Designing a minibinder against NAD(P)H dehydrogenase (quinone)

The target is NAD(P)H dehydrogenase (quinone): MAERVQQAAEAAGAEVRLRHVAELAPDEAIDSQPAWRAHVDAVAGQPGATPDDVVWADAVVFGTPTRFGNVSAQLKQFIDTCGPQWGQGLLADKVYAGFTSAQTLHGGHEATLLSLYTTMYHWGGIVVPPGYTDALKFADGNPYGVSHATGANNDAPLGDTETAALDHLAQRVVSVAQRLAG

The starting minibinder is: MKRTIKIAVPPTPMHDPLDGWARYWFKKNADSPRAHRIYRRYLRMRIRAAKAMGSSPDKFRELLAELEASE

Predicted starting complex, target first:
């Protein structure tokens, strides 16, 4: 999902920082699921997300799994670390959007995106939803952002509907951020 | 006015680690007969959920066999 957003935003002429949020779980928990360890190892050599990356940006596209209708603990901890930048007014007037996942079709995608956007309201952010601003959005049916149902093994591939929705979200975010800049 | 738009994409792990947390919890409590019963019930639920979703249940069957071998 994040790589597709990066690809589409770069194709629209944006400069992108893809920066993974830090893992919080102990090694014993991560090692209890091979796919979890594989993800941690795959991103270990990459620069982590910092509050300065949010300050640098004209727009931020947050990625989070659904955790009981909420953002991940990792993302919430990252959000909490942005308190100093918020206190300086550095997070206001930026474009914010989000994408999420859950194992099931109605696994709380919209609730998670709405809870994320509550933070953006506190920051004085400009939430840019996809809405139904393109006919393709009637295929995925999520006007709040982009959602993906990952299946019971968390391995369902992105389909054409989800990739089209991610491309549209990225293009819309770039377009709105350009209009605010000029 | 055309300037380069700067986009931050700060993703978190997009897969659900819930099964990893369940196994971690079980391993910490593996001496408890109640923990064996709870984790067996969890794995049986995951097998049924995978079937209902059209996903392979095999990962959960292997974990259930591992649990039963440890008893």

Every structure here, and every verdict on binding, is computed rather than measured.

How would binding shift if the binder took on V9W, D16H, P17Y and Y24I? V9 pairs its backbone with target R17 and R19, and D16 forms a salt bridge with target R67. P17 rests against target W36 and R67, and Y24 against target P26, E28 and A29.

Result: It would likely weaken sharply. No reliable bound structure emerges, so the contacts cannot show which change is responsible.

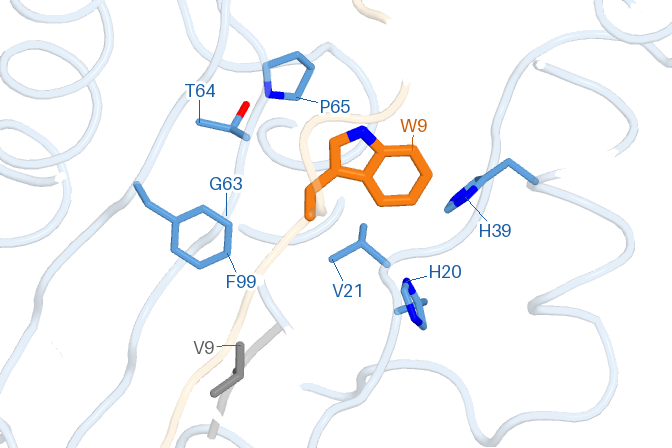
V9W is overlaid on the earlier pose near target H20, V21 and F99, with the old side chain gray, the new one orange and target residues blue. The close-ups each come from a single predicted structure, whose polar contacts are dashed; the text counts only contacts that most of the models share.

How does a binder with P10Q and R46E compare with the starting design? P10, in the binder's strand, touches target V60 and F62, while R46, in its second helix, hydrogen bonds to target Q103 and A152.

Result: It probably matches the start, which stays in place. Q10 adds backbone hydrogen bonds with target V61 and G63, while E46 makes no lasting contact. Gain and loss may cancel.

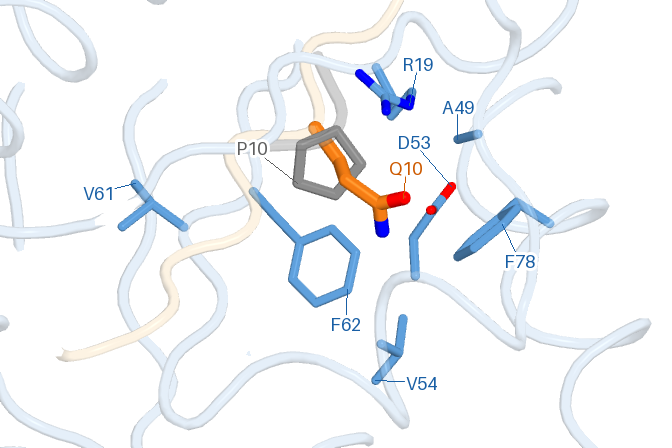
P10Q is shown with target A49, V61, F62 and F78.

How do M14A and W21L alter the interaction? The binder's loop residue M14 nestles among target T64, P65 and F99 through S101. W21, in the first helix, covers target A25, P26, A29 and W36.

Result: The predicted interaction is diminished. A14 only grazes the target, and L21 keeps just target W36. Both smaller side chains probably bury less surface.

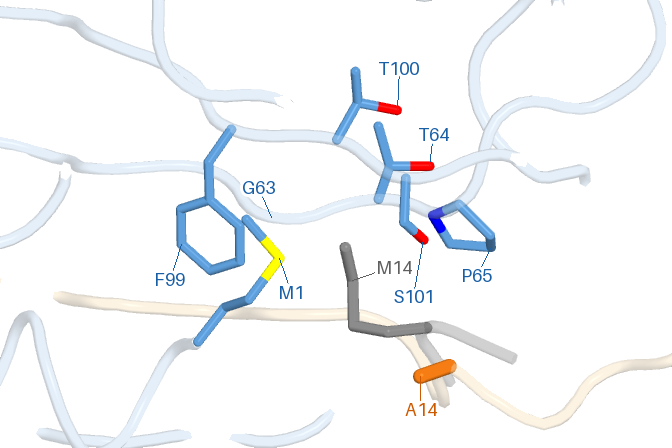
M14A is shown with target T64, P65 and F99.

What would R3L, I5Y, D16F and Y24F do to binding? R3 and D16 form salt bridges with target D58 and R67, respectively. I5 lies against target A177 and Q178, and Y24 against target P26, E28 and A29.

Result: It would likely become much weaker. The binder cannot be placed with confidence. Removing salt bridges is a plausible cause, though no change is tested alone.

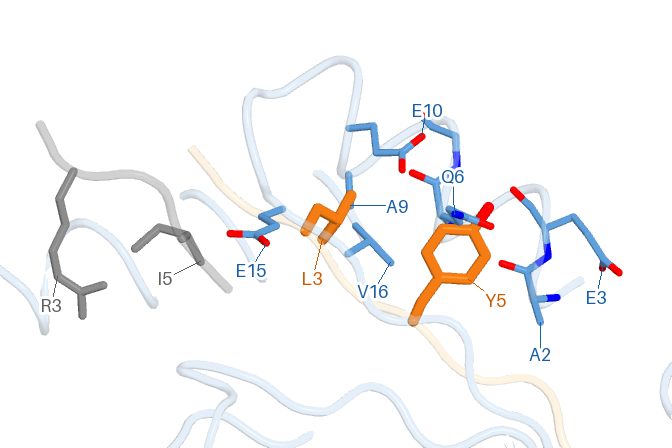
I5Y and R3L are overlaid on the earlier pose near target Q6, E10 and E15.

How does the binder fare with K6M and P17Y? K6 touches target W56 and pairs its backbone with target D58 and A59, while P17 meets target W36 and R67.

Result: It probably performs like the start, and neither change is kept. The pose shifts, with M6 reaching target V54, V60 and F78, and Y17 keeps the proline's partners. That suggests P17Y alone does not explain the first round.

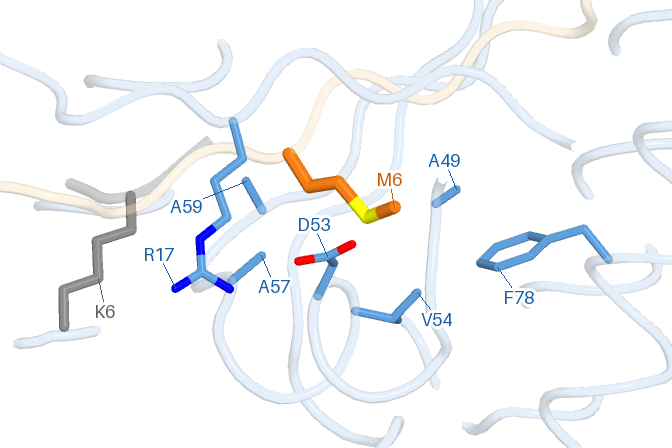
K6M is shown near target D53, V54 and F78, with the old binder overlaid on the new pose.

What happens to the interaction with I5G and D19N? I5 pairs its backbone with target E15 and leans on target A177 and Q178, whereas D19 only brushes target Q33 and A152.

Result: It is predicted to weaken. There is no dependable structure to inspect, but glycine may cost packing and loosen the approach to the binder's strand.

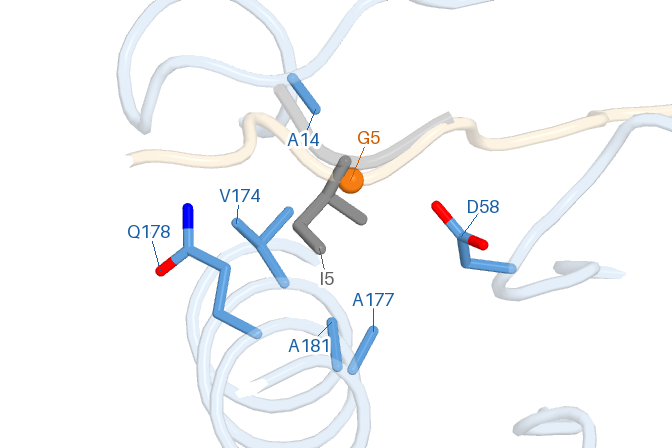
I5G is shown with target V174, A177 and Q178.

How would binding respond to A8R and H15Q? A8 pairs with the backbone of target A59 and V61 and touches target V60. H15 sits against target W36 and H39, its backbone bonded to target R67.

Result: It would likely weaken. The bound arrangement is uncertain, although arginine may be hard to fit into this largely nonpolar stretch.

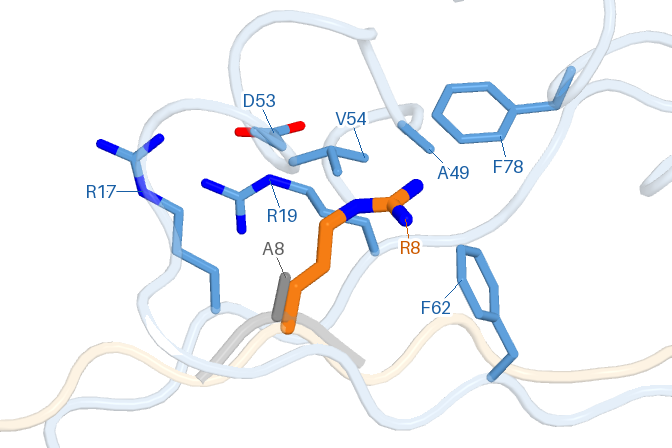
A8R is shown with target R17, R19 and F62.

How does a variant with I7N, P11H, D16Q and S56T measure up? In the strand, I7 touches target V174, and P11 touches target A2, L18 and H20. D16 pairs with target R67, and the S56 backbone bonds to target N153.

Result: It probably matches the start and is set aside. N7, H11 and T56 preserve backbone bonds, while Q16 trades the salt bridge for contacts including target W36 and Q74. Reliance on the backbone may explain much of this tolerance.

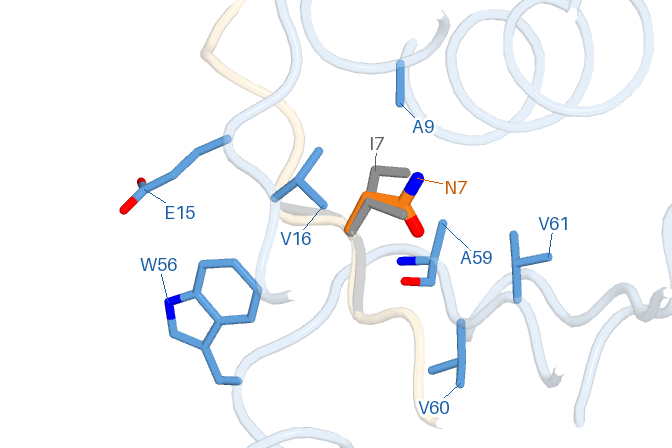
I7N is shown with target E15, V16 and A59.

How do H15V and R23T affect the interaction? H15 lies against target W36 and H39, and R23, in the first helix, hydrogen bonds to the backbone of target S32.

Result: The predicted interaction is enhanced, and both changes carry forward. V15 adds target A35 to its neighbors, T23 still touches target S32, and the backbones of binder D16 and G20 now bond to target Q33. Compact valine may sit better against this target helix, though its effect is not isolated.

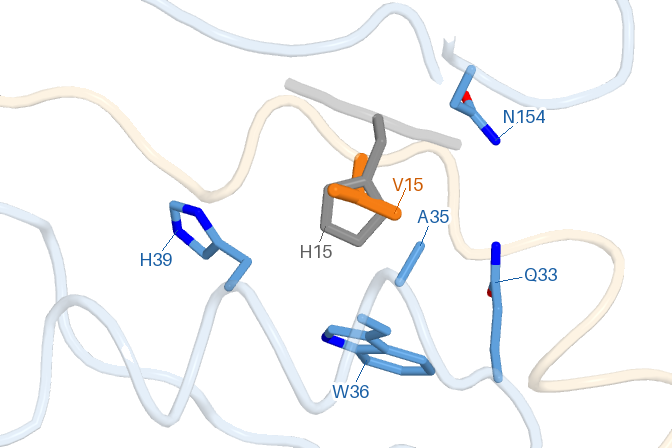
H15V is shown with target A35, W36 and H39.

Where would binding go with K2T, R3M, A8G and P17I? K2 and R3 contact target Q178, and R3 also pairs with target D58. A8 touches target V60, and P17 touches target W36 and R67.

Result: It would likely fall steeply. Without a trustworthy pose, a lost salt bridge and a floppier strand are only possible explanations.

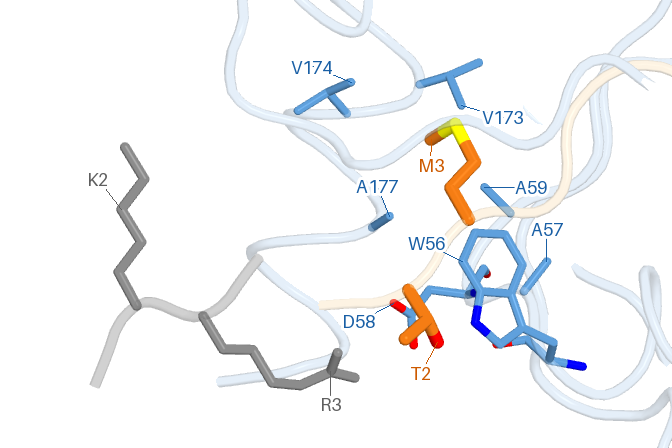
R3M and K2T are overlaid on the earlier pose near target W56, D58 and A177.

How does a binder with G20Q and Y24R compare with the best design so far? The G20 backbone bonds to target Q33, and Y24 spans target P26, E28 and A29.

Result: It probably underperforms by a wide margin. Q20 presses against target S32 and Q33, R24 retains only target A29, and binder V15 loses target W36. Added bulk or the missing aromatic ring could unsettle the first helix.

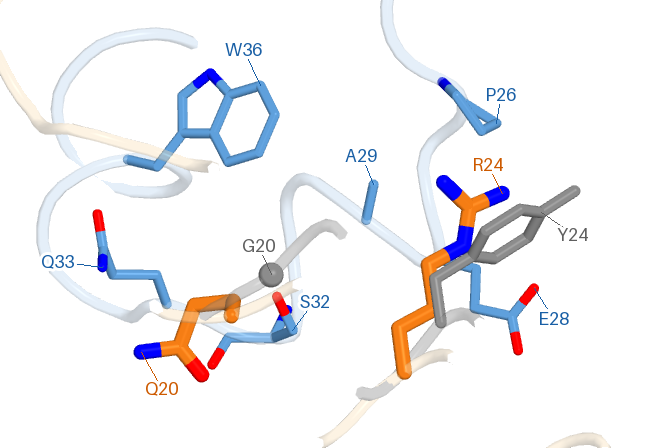
Y24R and G20Q are shown with target P26, A29, S32 and Q33.

What do K2H and G20S do to the interaction? K2 rests on target Q178, while G20 lies close against target Q33.

Result: The modelled interaction is greatly diminished. H2 finds no stable partner. S20 contacts target S32, Q33 and W36, while binder V15 loses target A35 and W36. Together with the previous round, this suggests that a side chain at position 20 disturbs nearby packing.

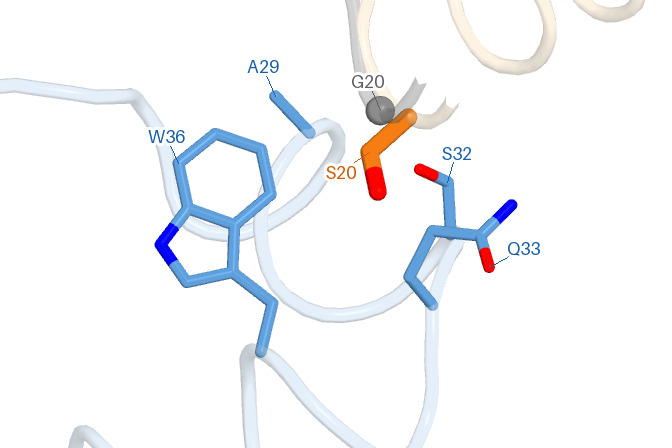
G20S is shown with target S32, Q33 and W36.

How would binding shift with A8E and P17I? A8 pairs with the target strand at A59 and V61, and P17 meets target W36 and R67.

Result: It would likely weaken greatly. E8 pairs with target R19 and V21 instead, and I17 keeps only target W36. The strand may slip to avoid burying a charge, though losing the proline could also matter.

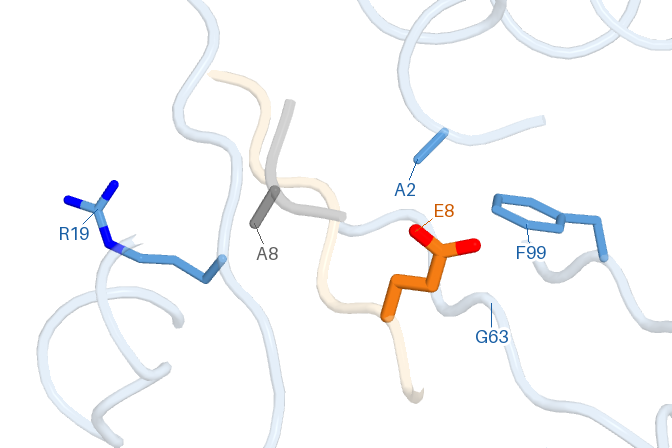
A8E is shown near target R19 and G63, with the old binder overlaid on the new pose.

How does the design fare with P10I and V15I? P10 touches target V60 and F62, and V15 touches target A35, W36 and H39.

Result: It probably outperforms the best design so far, and both changes are kept. I10 adds target F78 and backbone bonds with target V61 and G63, while I15 exchanges target A35 for N154. Unlike proline, isoleucine has a backbone NH to donate, which plausibly extends the strand pairing, as glutamine did earlier.

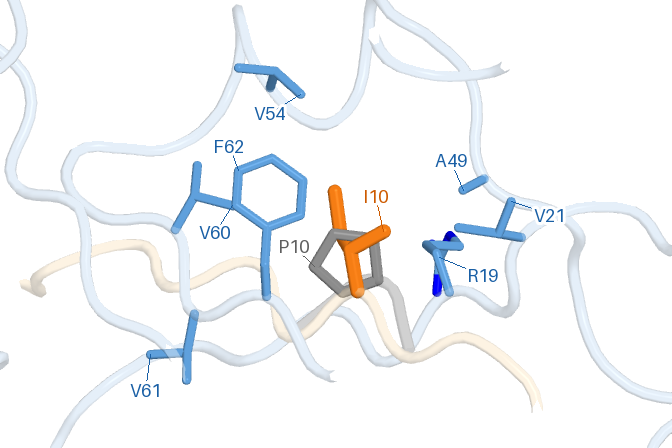
P10I is shown with target V60, V61 and F62.

How do K2E, I7R, Y24F and S55A alter the interaction? K2 skims target Q178, I7 sits against target A59 and V174, Y24 meets target E28 and A29, and S55 hydrogen bonds to target A152.

Result: It is predicted to be far weaker. R7 lies among nonpolar target residues including A9, V61 and V173, and A55 loses the hydrogen bond. E2 stays peripheral, and F24 keeps the tyrosine's partners. Burying a charge may be costly where neutral asparagine was tolerated.

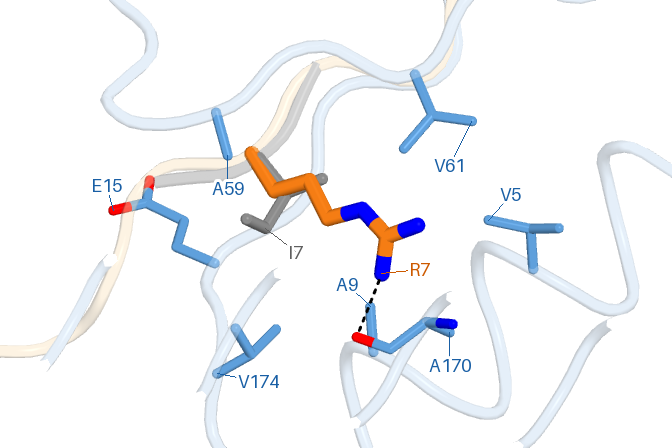
I7R is shown with target A9, V61, A170 and V174.

What would D16Q and M53T mean for binding? D16 forms its salt bridge with target R67 and hydrogen bonds with target Q33, Q103 and N154. M53, in the second helix, covers target Q103, T104 and A152.

Result: It would likely drop sharply. Q16 turns toward target E23 and Q74, and T53 hardly reaches target A152. D16Q was tolerated earlier, which casts suspicion on M53T, but the surrounding sequence differed then.

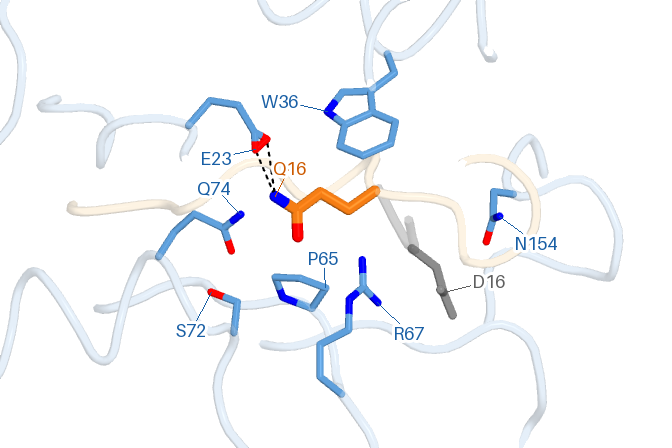
D16Q is shown with target E23, R67 and Q74.

How does a binder with I15V, L18M, T23R and K59W compare? I15 touches target W36, H39 and N154, and T23 touches target S32. L18 makes only glancing contacts around target R67, as does K59, in the third helix, with target N153.

Result: It probably outperforms the best design so far, and all the changes carry forward. W59 settles on target Q33 and P34, R23 regains its hydrogen bond to target S32, and V15 recovers target A35, while M18 remains marginal. The new tryptophan surface may help, but the credit cannot be divided.

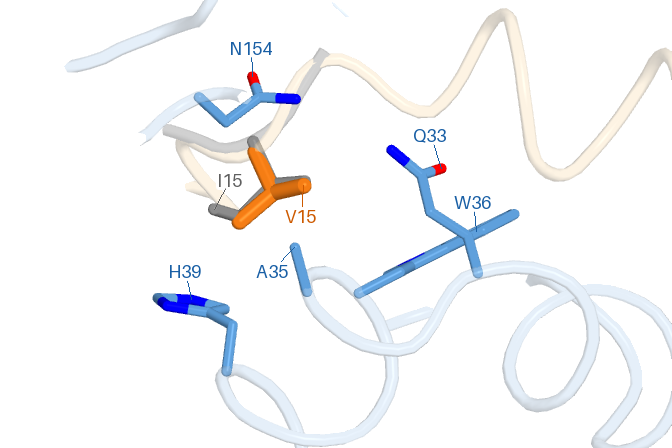
I15V is shown with target A35, W36, H39 and N154.

How does the interaction respond to I10P and P17T? I10 touches target V60, F62 and F78 and pairs with target V61 and G63. P17 rests against target W36 and R67.

Result: The predicted interaction is diminished. P10 loses the backbone pairing and target F78. T17 hydrogen bonds to target R67, but binder D16 loses its salt bridge there. Either disruption could contribute.

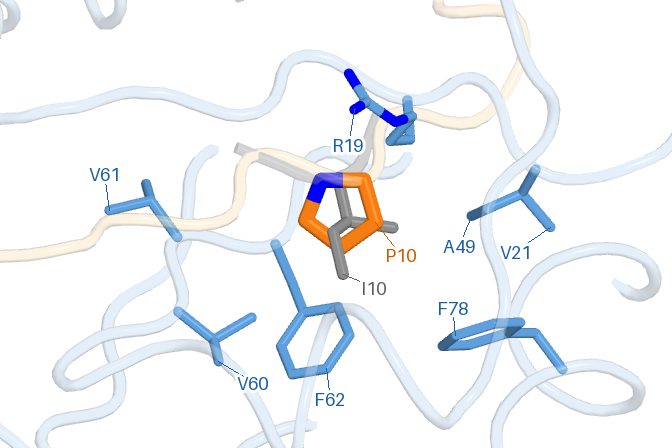
I10P is shown with target V60, V61, F62 and F78.

The best design overall carries P10I, H15V, L18M and K59W, and is predicted to bind far better than the start: MKRTIKIAVIPTPMVDPMDGWARYWFKKNADSPRAHRIYRRYLRMRIRAAKAMGSSPDWFRELLAELEASE

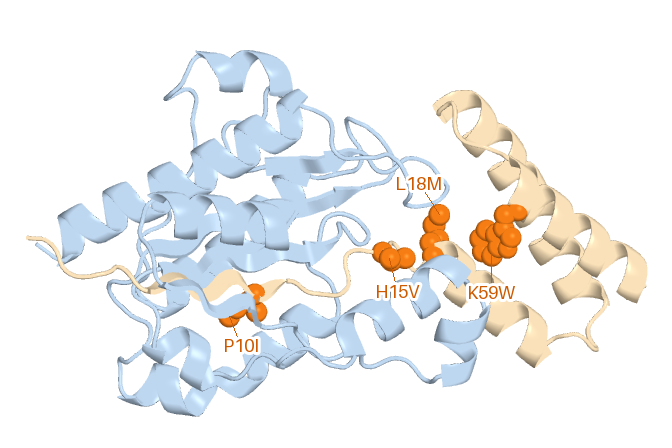
The whole complex shows the target in pale blue and the binder in pale orange, with side chains that differ from the start as orange spheres.

Against this target, the predictions favor a binder strand, positions 6 to 11, that pairs with target E15 to V21 on one side and D58 to G63 on the other. They prefer alanine at binder position 8, an uncharged residue at 7, and a nonpolar residue with a free backbone NH at 10.

Beyond the strand, they favor binder M14 against target P65 and F99, compact V15 and aromatic W21 around target W36, and acidic D16 beside target R67. Glycine at 20 leaves room near target Q33, while the binder's large Y24, M53 and W59 cover the edges. Most of these preferences are inferred from grouped changes. With that caution, the predictions argue against charges at binder positions 7 and 8, proline at 10, side chains at 20, and shrinking the large nonpolar residues at 14, 21 and 53.